Substitutions in a nanobody against UPF0102 protein A2Y22_02445

The target was UPF0102 protein A2Y22_02445 from Eubacteriales.

Target sequence: MNKRKIGGEAEEVAAKYLESKGYKIVEKNYNCSFGEIDIIARKDGFFIFIEVKYRRDLSYGYPVEAVTYSKQKVIRKVATLYIKHKNLIFEKNFRFDVVGILGELEFPTISLIENAF

Starting nanobody, numbered sequentially along the chain: QVQLQESGGGLVQAGGSLRLSCAASGTIFSTNAVGWYRQAPGKEREFVATISLIGNTYYADSVKGRFTISRDNAKNTVYLQMNSLKPEDTAVYYCAVFIVDDSTVLRILVYWGQGTQVTVSS

Folding the sequences together gives this model.
Amino acid sequence: MNKRKIGGEAEEVAAKYLESKGYKIVEKNYNCSFGEIDIIARKDGFFIFIEVKYRRDLSYGYPVEAVTYSKQKVIRKVATLYIKHKNLIFEKNFRFDVVGILGELEFPTISLIENAF
Amino acid sequence: QVQLQESGGGLVQAGGSLRLSCAASGTIFSTNAVGWYRQAPGKEREFVATISLIGNTYYADSVKGRFTISRDNAKNTVYLQMNSLKPEDTAVYYCAVFIVDDSTVLRILVYWGQGTQVTVSS
């Protein structure tokens, strides 16, 4: 199975889950030369940058376990660029959420950590 | 420290034009979004126009088509060209720079200039 197809399917599962929790999806798969952000959304006056982590099984740990410090720095740098490029001068509050997806995508276990880092 | 200085305000007849300038030190305008706001007496400060890091512009509906924001990185200066001025445009105009701060939580810090008065007579 193509790893990019599985990643895209996991992100769609995450997007639907987030919408069910009241998130309004703004953009998916934002890329720049520094890295990428999987999902960008709004909820309750927050502008939210979301990392999606998918594991089929527990051999790599739980999906919502800490995003590495190195990955956090990349995500923050990409978010900073996104804010400047999209001119988000009216947004007062920003945060970083993590969606962890475990198991088969047809029957996933989904965890959400708000303000994860 | 961010220091912003507006200029170009004054008295003008309705239908006339003015060009506002906002000067800053360093490279602050080439690395950050910049905007113009205005405040009429007794009213809250309101958004007028902004230009993003990459040059995308956005305008309040009340000024769209009449006002143009632009940036000259060589002079570290941002302009607001105001055409077809109306008495309703009378206000103190403020330059603002929007700095993304990630030192603790990710947030936008706004730095304001002193303001320049624009008065449009009928």

All structures and binding outcomes below were predicted by computer, and none was measured.

The first mutant combined D102Y and I108Y and was predicted to be very harmful. Both positions lay in the nanobody's CDR3, where Asp102 had formed a salt bridge with target Arg76 and Ile108 had nestled against target Ile83, Ile89 and Phe94. The mutant could not be placed reliably on the target, so its contacts were unknown. Losing the charge pair and pushing a large ring into a hydrophobic patch were both plausible causes. The starting design remained the current lead.

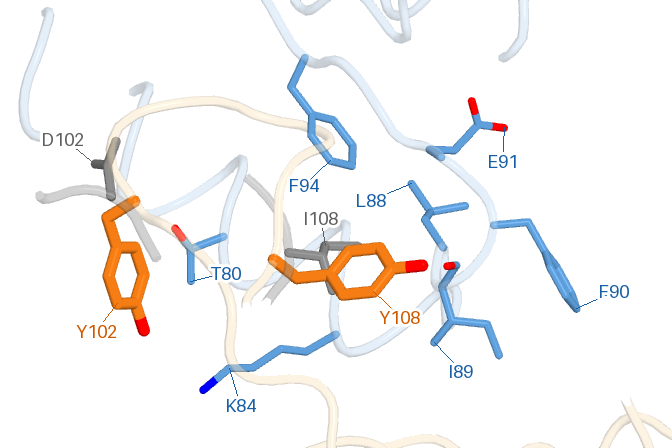
D102Y and I108Y overlaid on the earlier pose, with old side chains in gray, new ones in orange, and target residues including Thr80, Ile89 and Phe94 in blue. Here and below, any dashes link polar atoms that lie close in one sampled model; the discussion ignores those that don't recur across predictions.

R107P with I108T was also predicted to do great harm. Binder Arg107 had only grazed target Phe94, but proline restricts the backbone and could have bent CDR3 away from its hydrophobic contacts. Threonine at 108 kept isoleucine's branching while offering less carbon and adding a hydroxyl, probably a poor match for that greasy surface. No dependable binding mode emerged.

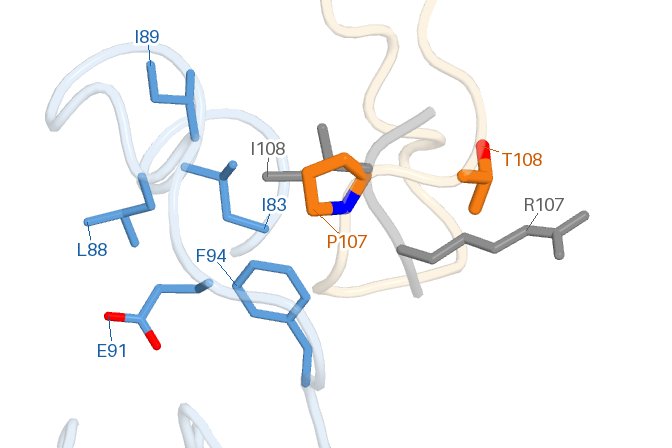
R107P and I108T overlaid on the earlier pose, near target Ile83, Ile89 and Phe94.

For Y58V plus V100N, the prediction was severely harmful. Tyr58 in CDR2 had rested against target Asn87, and Val100 in CDR3 against Thr80, Ile83 and Lys84 on a target helix. The mutant's position on the target was uncertain. An amide at 100 may have been costly to bury where valine had fitted, though shrinking residue 58 could also have contributed.

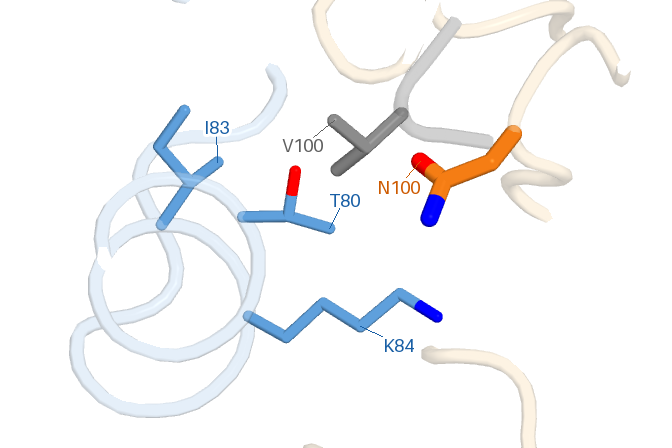
V100N beside target Thr80, Ile83 and Lys84.

The CDR2 pair T50N and I54S came out as strongly harmful in the prediction. Binder Thr50 had hydrogen-bonded to target Asn87 and touched Ile89, while binder Ile54 had leaned on target His85. Both replacements were more polar, so the loop may have lost useful nonpolar contact, but there was no trustworthy complex in which to check.

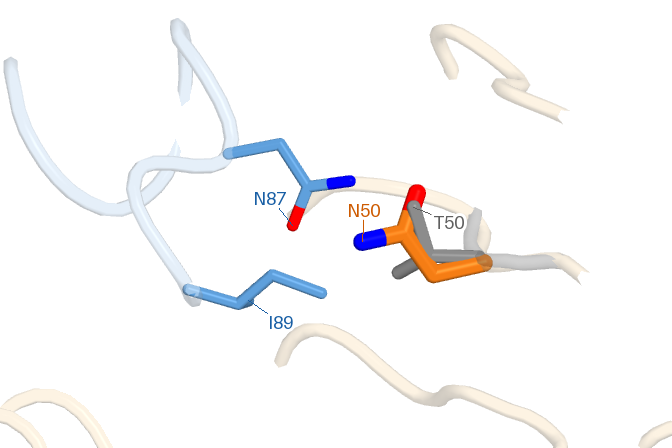
T50N superimposed on the earlier pose, with target Asn87 and Ile89.

Combining T50Y with I108T was predicted to be highly harmful. A tyrosine may have been too large for the space that binder Thr50 occupied beside target Asn87 and Ile89, and threonine again took hydrophobic surface away from 108. The nanobody found no settled position. I108T had now appeared in two poor mutants, each time with a partner that could have been disruptive itself.

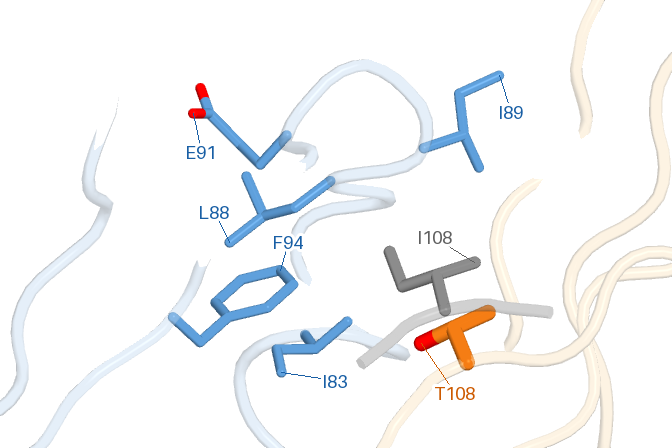
I108T overlaid on the earlier pose, among target Ile83, Ile89 and Phe94.

A mutant with F98W and I108W had a large harmful effect on predicted binding. Phe98 and Ile108, both in CDR3, had shared target Ile89 as a contact. The modelled arrangement was too uncertain to interpret, but two indole rings could easily have crowded that residue. A hydrophobic patch does not necessarily have room for larger hydrophobic side chains.

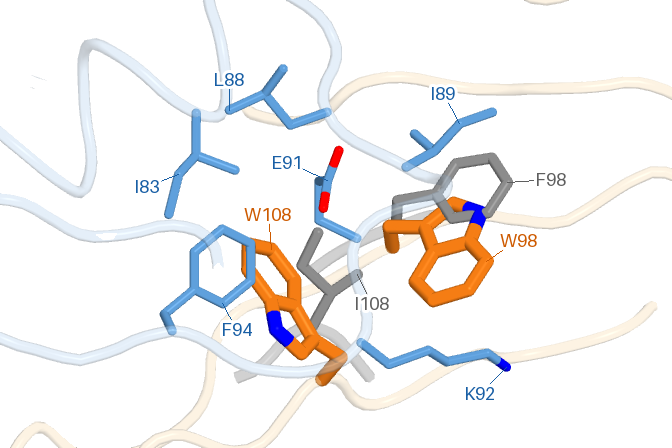
F98W and I108W superimposed on the earlier pose, near target Ile83, Ile89 and Phe94.

F98L together with D102Q was expected to be very harmful as well. Leucine removed the flat ring that had lain against target Ile89, and glutamine removed the negative charge that had faced target Arg76. Glutamine can hydrogen-bond to arginine but cannot form a salt bridge. Either loss might have explained why no convincing complex was found.

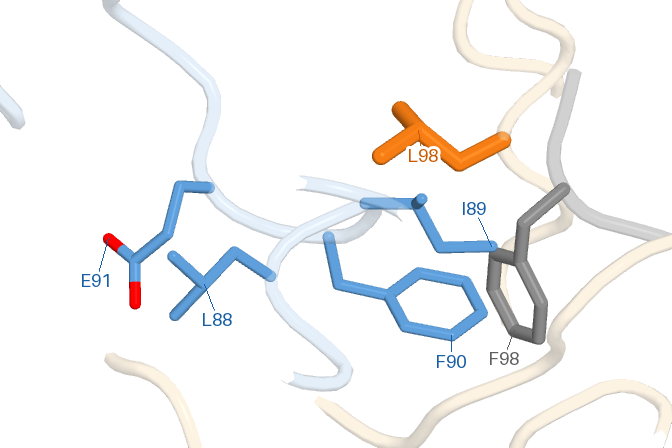
F98L with target Leu88, Ile89, Phe90 and Glu91.

T50V with F98Y was predicted to be helpful, and this mutant became the current lead. Valine has nearly the shape of threonine, with a methyl in place of the hydroxyl. Binder Val50 gave up the hydrogen bond to target Asn87 but still touched both Asn87 and Ile89, and binder Tyr98 met Ile89 as phenylalanine had. Nearby, binder Ser52 stopped packing against Asn87, while binder Asn56 gained a hydrogen bond to the backbone of target His85 and another from its own backbone to Asn87. A more hydrophobic neighbor for Ile89 and better CDR2 hydrogen bonding could have explained the gain, although neither substitution was tested alone.

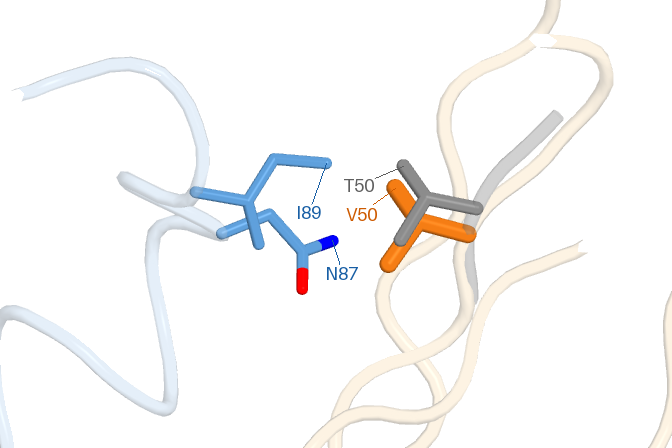
T50V beside target Asn87 and Ile89.

On that background, V50T plus I54H was predicted to be severely harmful. The first substitution returned a hydroxyl to the site beside target Asn87 and Ile89, and the second put a polar ring where isoleucine had met target His85. No reliable placement resulted. Since the starting design had accommodated Thr50, suspicion fell somewhat more on His54, but the reversion could have added to the damage.

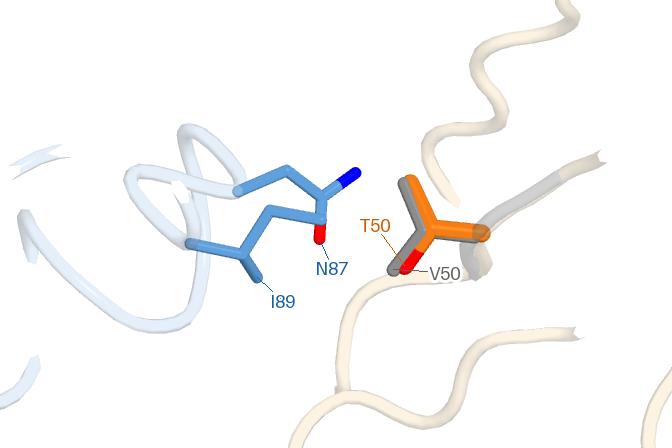
V50T overlaid on the earlier pose, with target Asn87 and Ile89.

The pairing of T31N and L53K was computed to be strongly harmful. Thr31 in CDR1 had used its backbone to hydrogen-bond with target Lys84, and Leu53 in CDR2 had lain against the same lysine. A positive charge at 53 could have repelled Lys84, while asparagine could in principle have kept the backbone bond. The mutant's binding mode was unresolved, so this remained an inference.

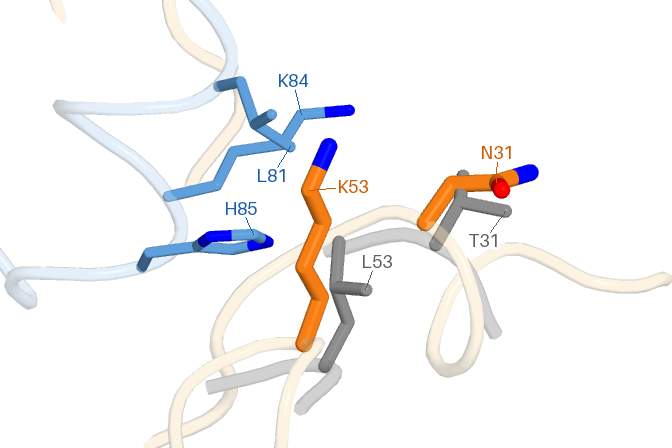
T31N and L53K superimposed on the earlier pose, near target Leu81, Lys84 and His85.

T57Y with D102E was predicted to do substantial harm. Thr57 in CDR2 had made only glancing contact with target Asn87, whereas binder Asp102 held the salt bridge to Arg76. Glutamate kept the charge but lengthened its reach, and a bulky ring at 57 might have disturbed CDR2. With no credible complex, the contacts did not explain the size of the loss.

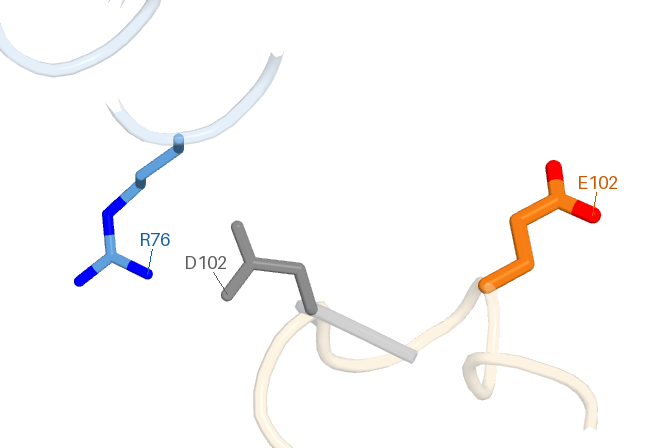
D102E overlaid on the earlier pose, next to target Arg76.

For L53I with Y98F, the predicted effect was helpful, and both were carried forward alongside Val50. Binder Ile53 kept leucine's contact with target Lys84 and also reached His85, while the restored Phe98 still lay against target Ile89. Branching closer to the backbone may have suited the end of the target helix, though the reversion at 98 could have shared the credit. The tyrosine hydroxyl was evidently dispensable.

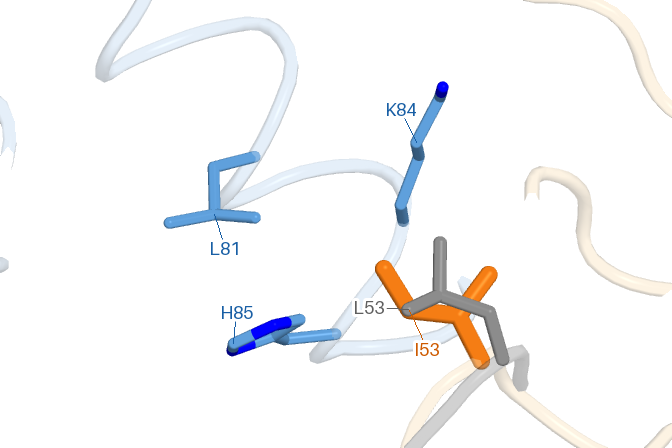
L53I beside target Leu81, Lys84 and His85.

S52D and I54T together were predicted to be very harmful. In the current lead, binder Ser52 made a backbone hydrogen bond to target Asn87, but Asp52 merely rested against that residue. Binder Thr54 still touched target His85, yet the nanobody shifted and its Tyr58 lost a contact it had by then acquired with target Phe90. An unpaired charge at 52 or reduced hydrophobicity at 54 could have driven the movement.

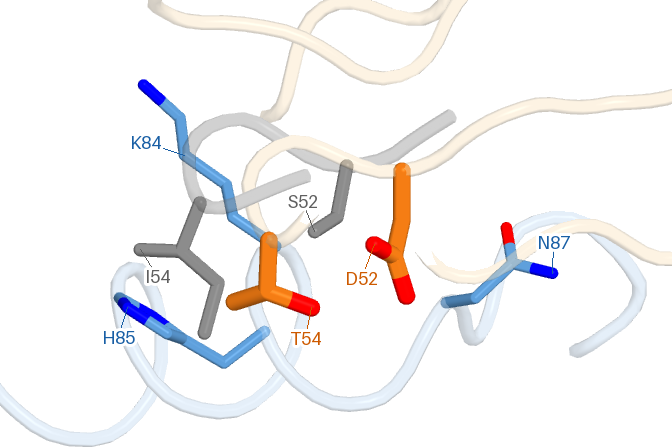
S52D and I54T with target Lys84, His85 and Asn87.

S52G combined with Y58I came out as helpful in the prediction and became the current lead. Binder Gly52 lost the backbone hydrogen bond and only brushed target Asn87, while binder Ile58 took over tyrosine's contact with target Phe90. These contacts did not readily explain the improvement. Glycine may have given CDR2 more room or freedom, or isoleucine may have fitted the target's ring better.

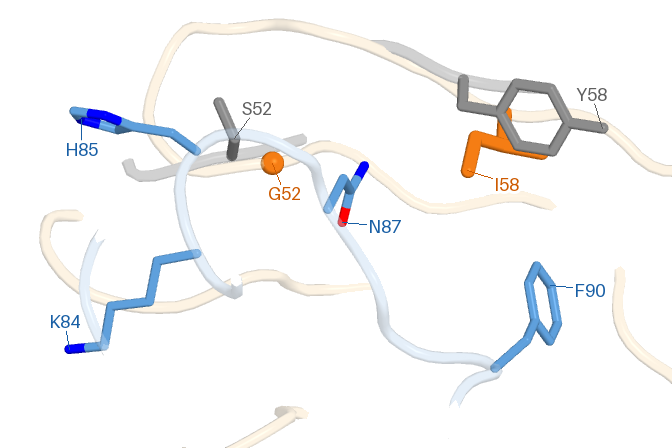
S52G and Y58I near target His85, Asn87 and Phe90.

The mutant carrying G52K and R107K was predicted to be highly harmful. The replaced binder residues had scarcely reached target Asn87 and Phe94, respectively, yet the mutant had no well-defined place on the target. Lysine at 107 preserved the charge, so the long, charged chain at 52 seemed the likelier problem. A position with little contact may still need to stay small.

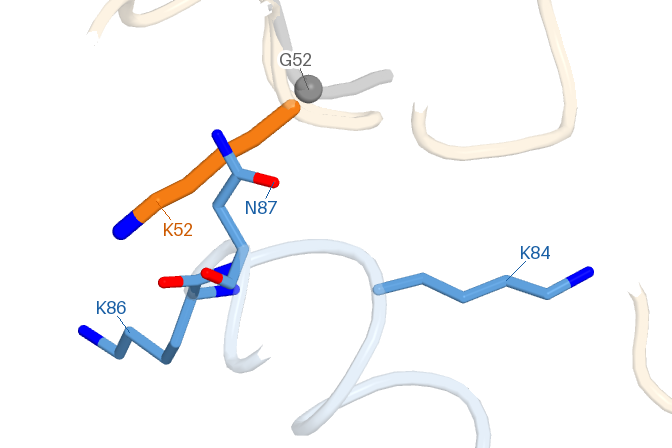
G52K superimposed on the earlier pose, with target Lys84, Lys86 and Asn87.

N56Y plus D102E was predicted to be harmful, though less drastically, and was not kept. Binder Tyr56 retained the backbone hydrogen bond to target Asn87 but lost the bond that asparagine had made to the His85 backbone. Binder Glu102 left target Arg76 for a salt bridge with Lys77 and a hydrogen bond to Thr80, and the backbone of binder Thr104 picked up Arg76. These new polar contacts apparently did not make up for what was lost, although the effects of the two substitutions could not be separated.

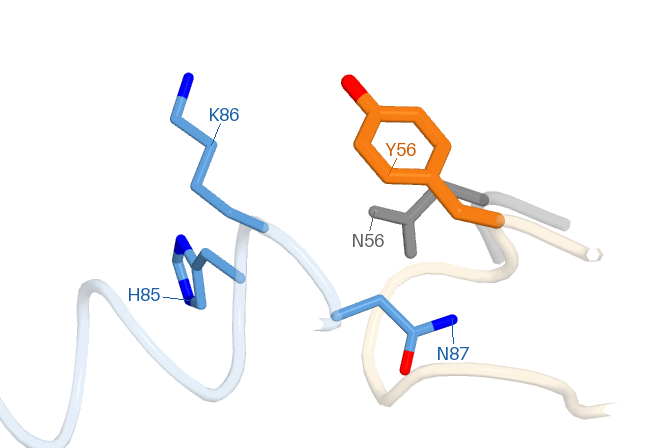
N56Y beside target His85, Lys86 and Asn87.

The best design overall carried T50V, S52G, L53I and Y58I, all in CDR2, with position 98 back at phenylalanine. It was predicted to bind far better than the starting nanobody, and its interface was modelled with confidence.

Final sequence: QVQLQESGGGLVQAGGSLRLSCAASGTIFSTNAVGWYRQAPGKEREFVAVIGIIGNTIYADSVKGRFTISRDNAKNTVYLQMNSLKPEDTAVYYCAVFIVDDSTVLRILVYWGQGTQVTVSS

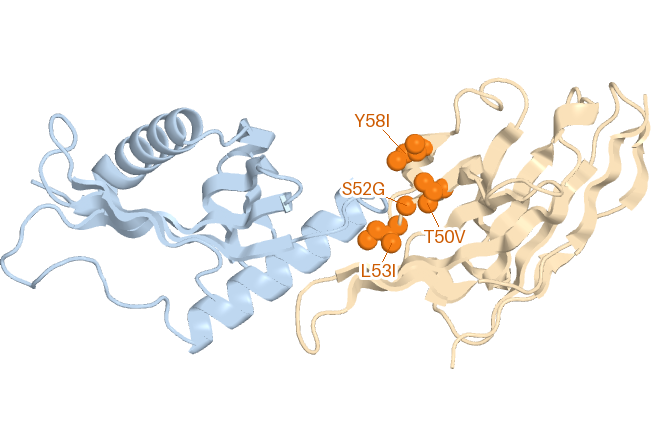
The whole final complex, with the target in pale blue, the binder in pale orange, and the side chains changed by T50V, S52G, L53I and Y58I as orange spheres.

Against this target, the predictions favored closely fitted hydrophobic side chains. In CDR3, Leu106 covered target Phe49, Ile83, Phe94 and Phe96, Ile108 met Ile83, Ile89 and Phe94, Phe98 lay against Ile89, and Val100 sat on the helix at Thr80, Ile83 and Lys84. In CDR2, they favored branched aliphatic residues: Val50 against target Ile89, Ile53 against Lys84 and His85, Ile54 against His85, and Ile58 joining framework Phe47 on target Phe90. A very small residue at binder position 52 went with them. The polar contacts to preserve were binder Asp102 with target Arg76, binder Asn56 with target His85 and Asn87, and the binder's Thr31 backbone with target Lys84.

The predictions disfavored mutants that put an aromatic or polar residue at binder position 108, a polar one at 54 or 100, a charge at 52 or 53, something larger than valine at 50, or leucine or tryptophan at 98. They also disfavored the mutant lacking Asn56 and every mutant that replaced Asp102, even with glutamate. Because the substitutions came in pairs, these preferences were patterns across mutants and remained unproven for any single residue.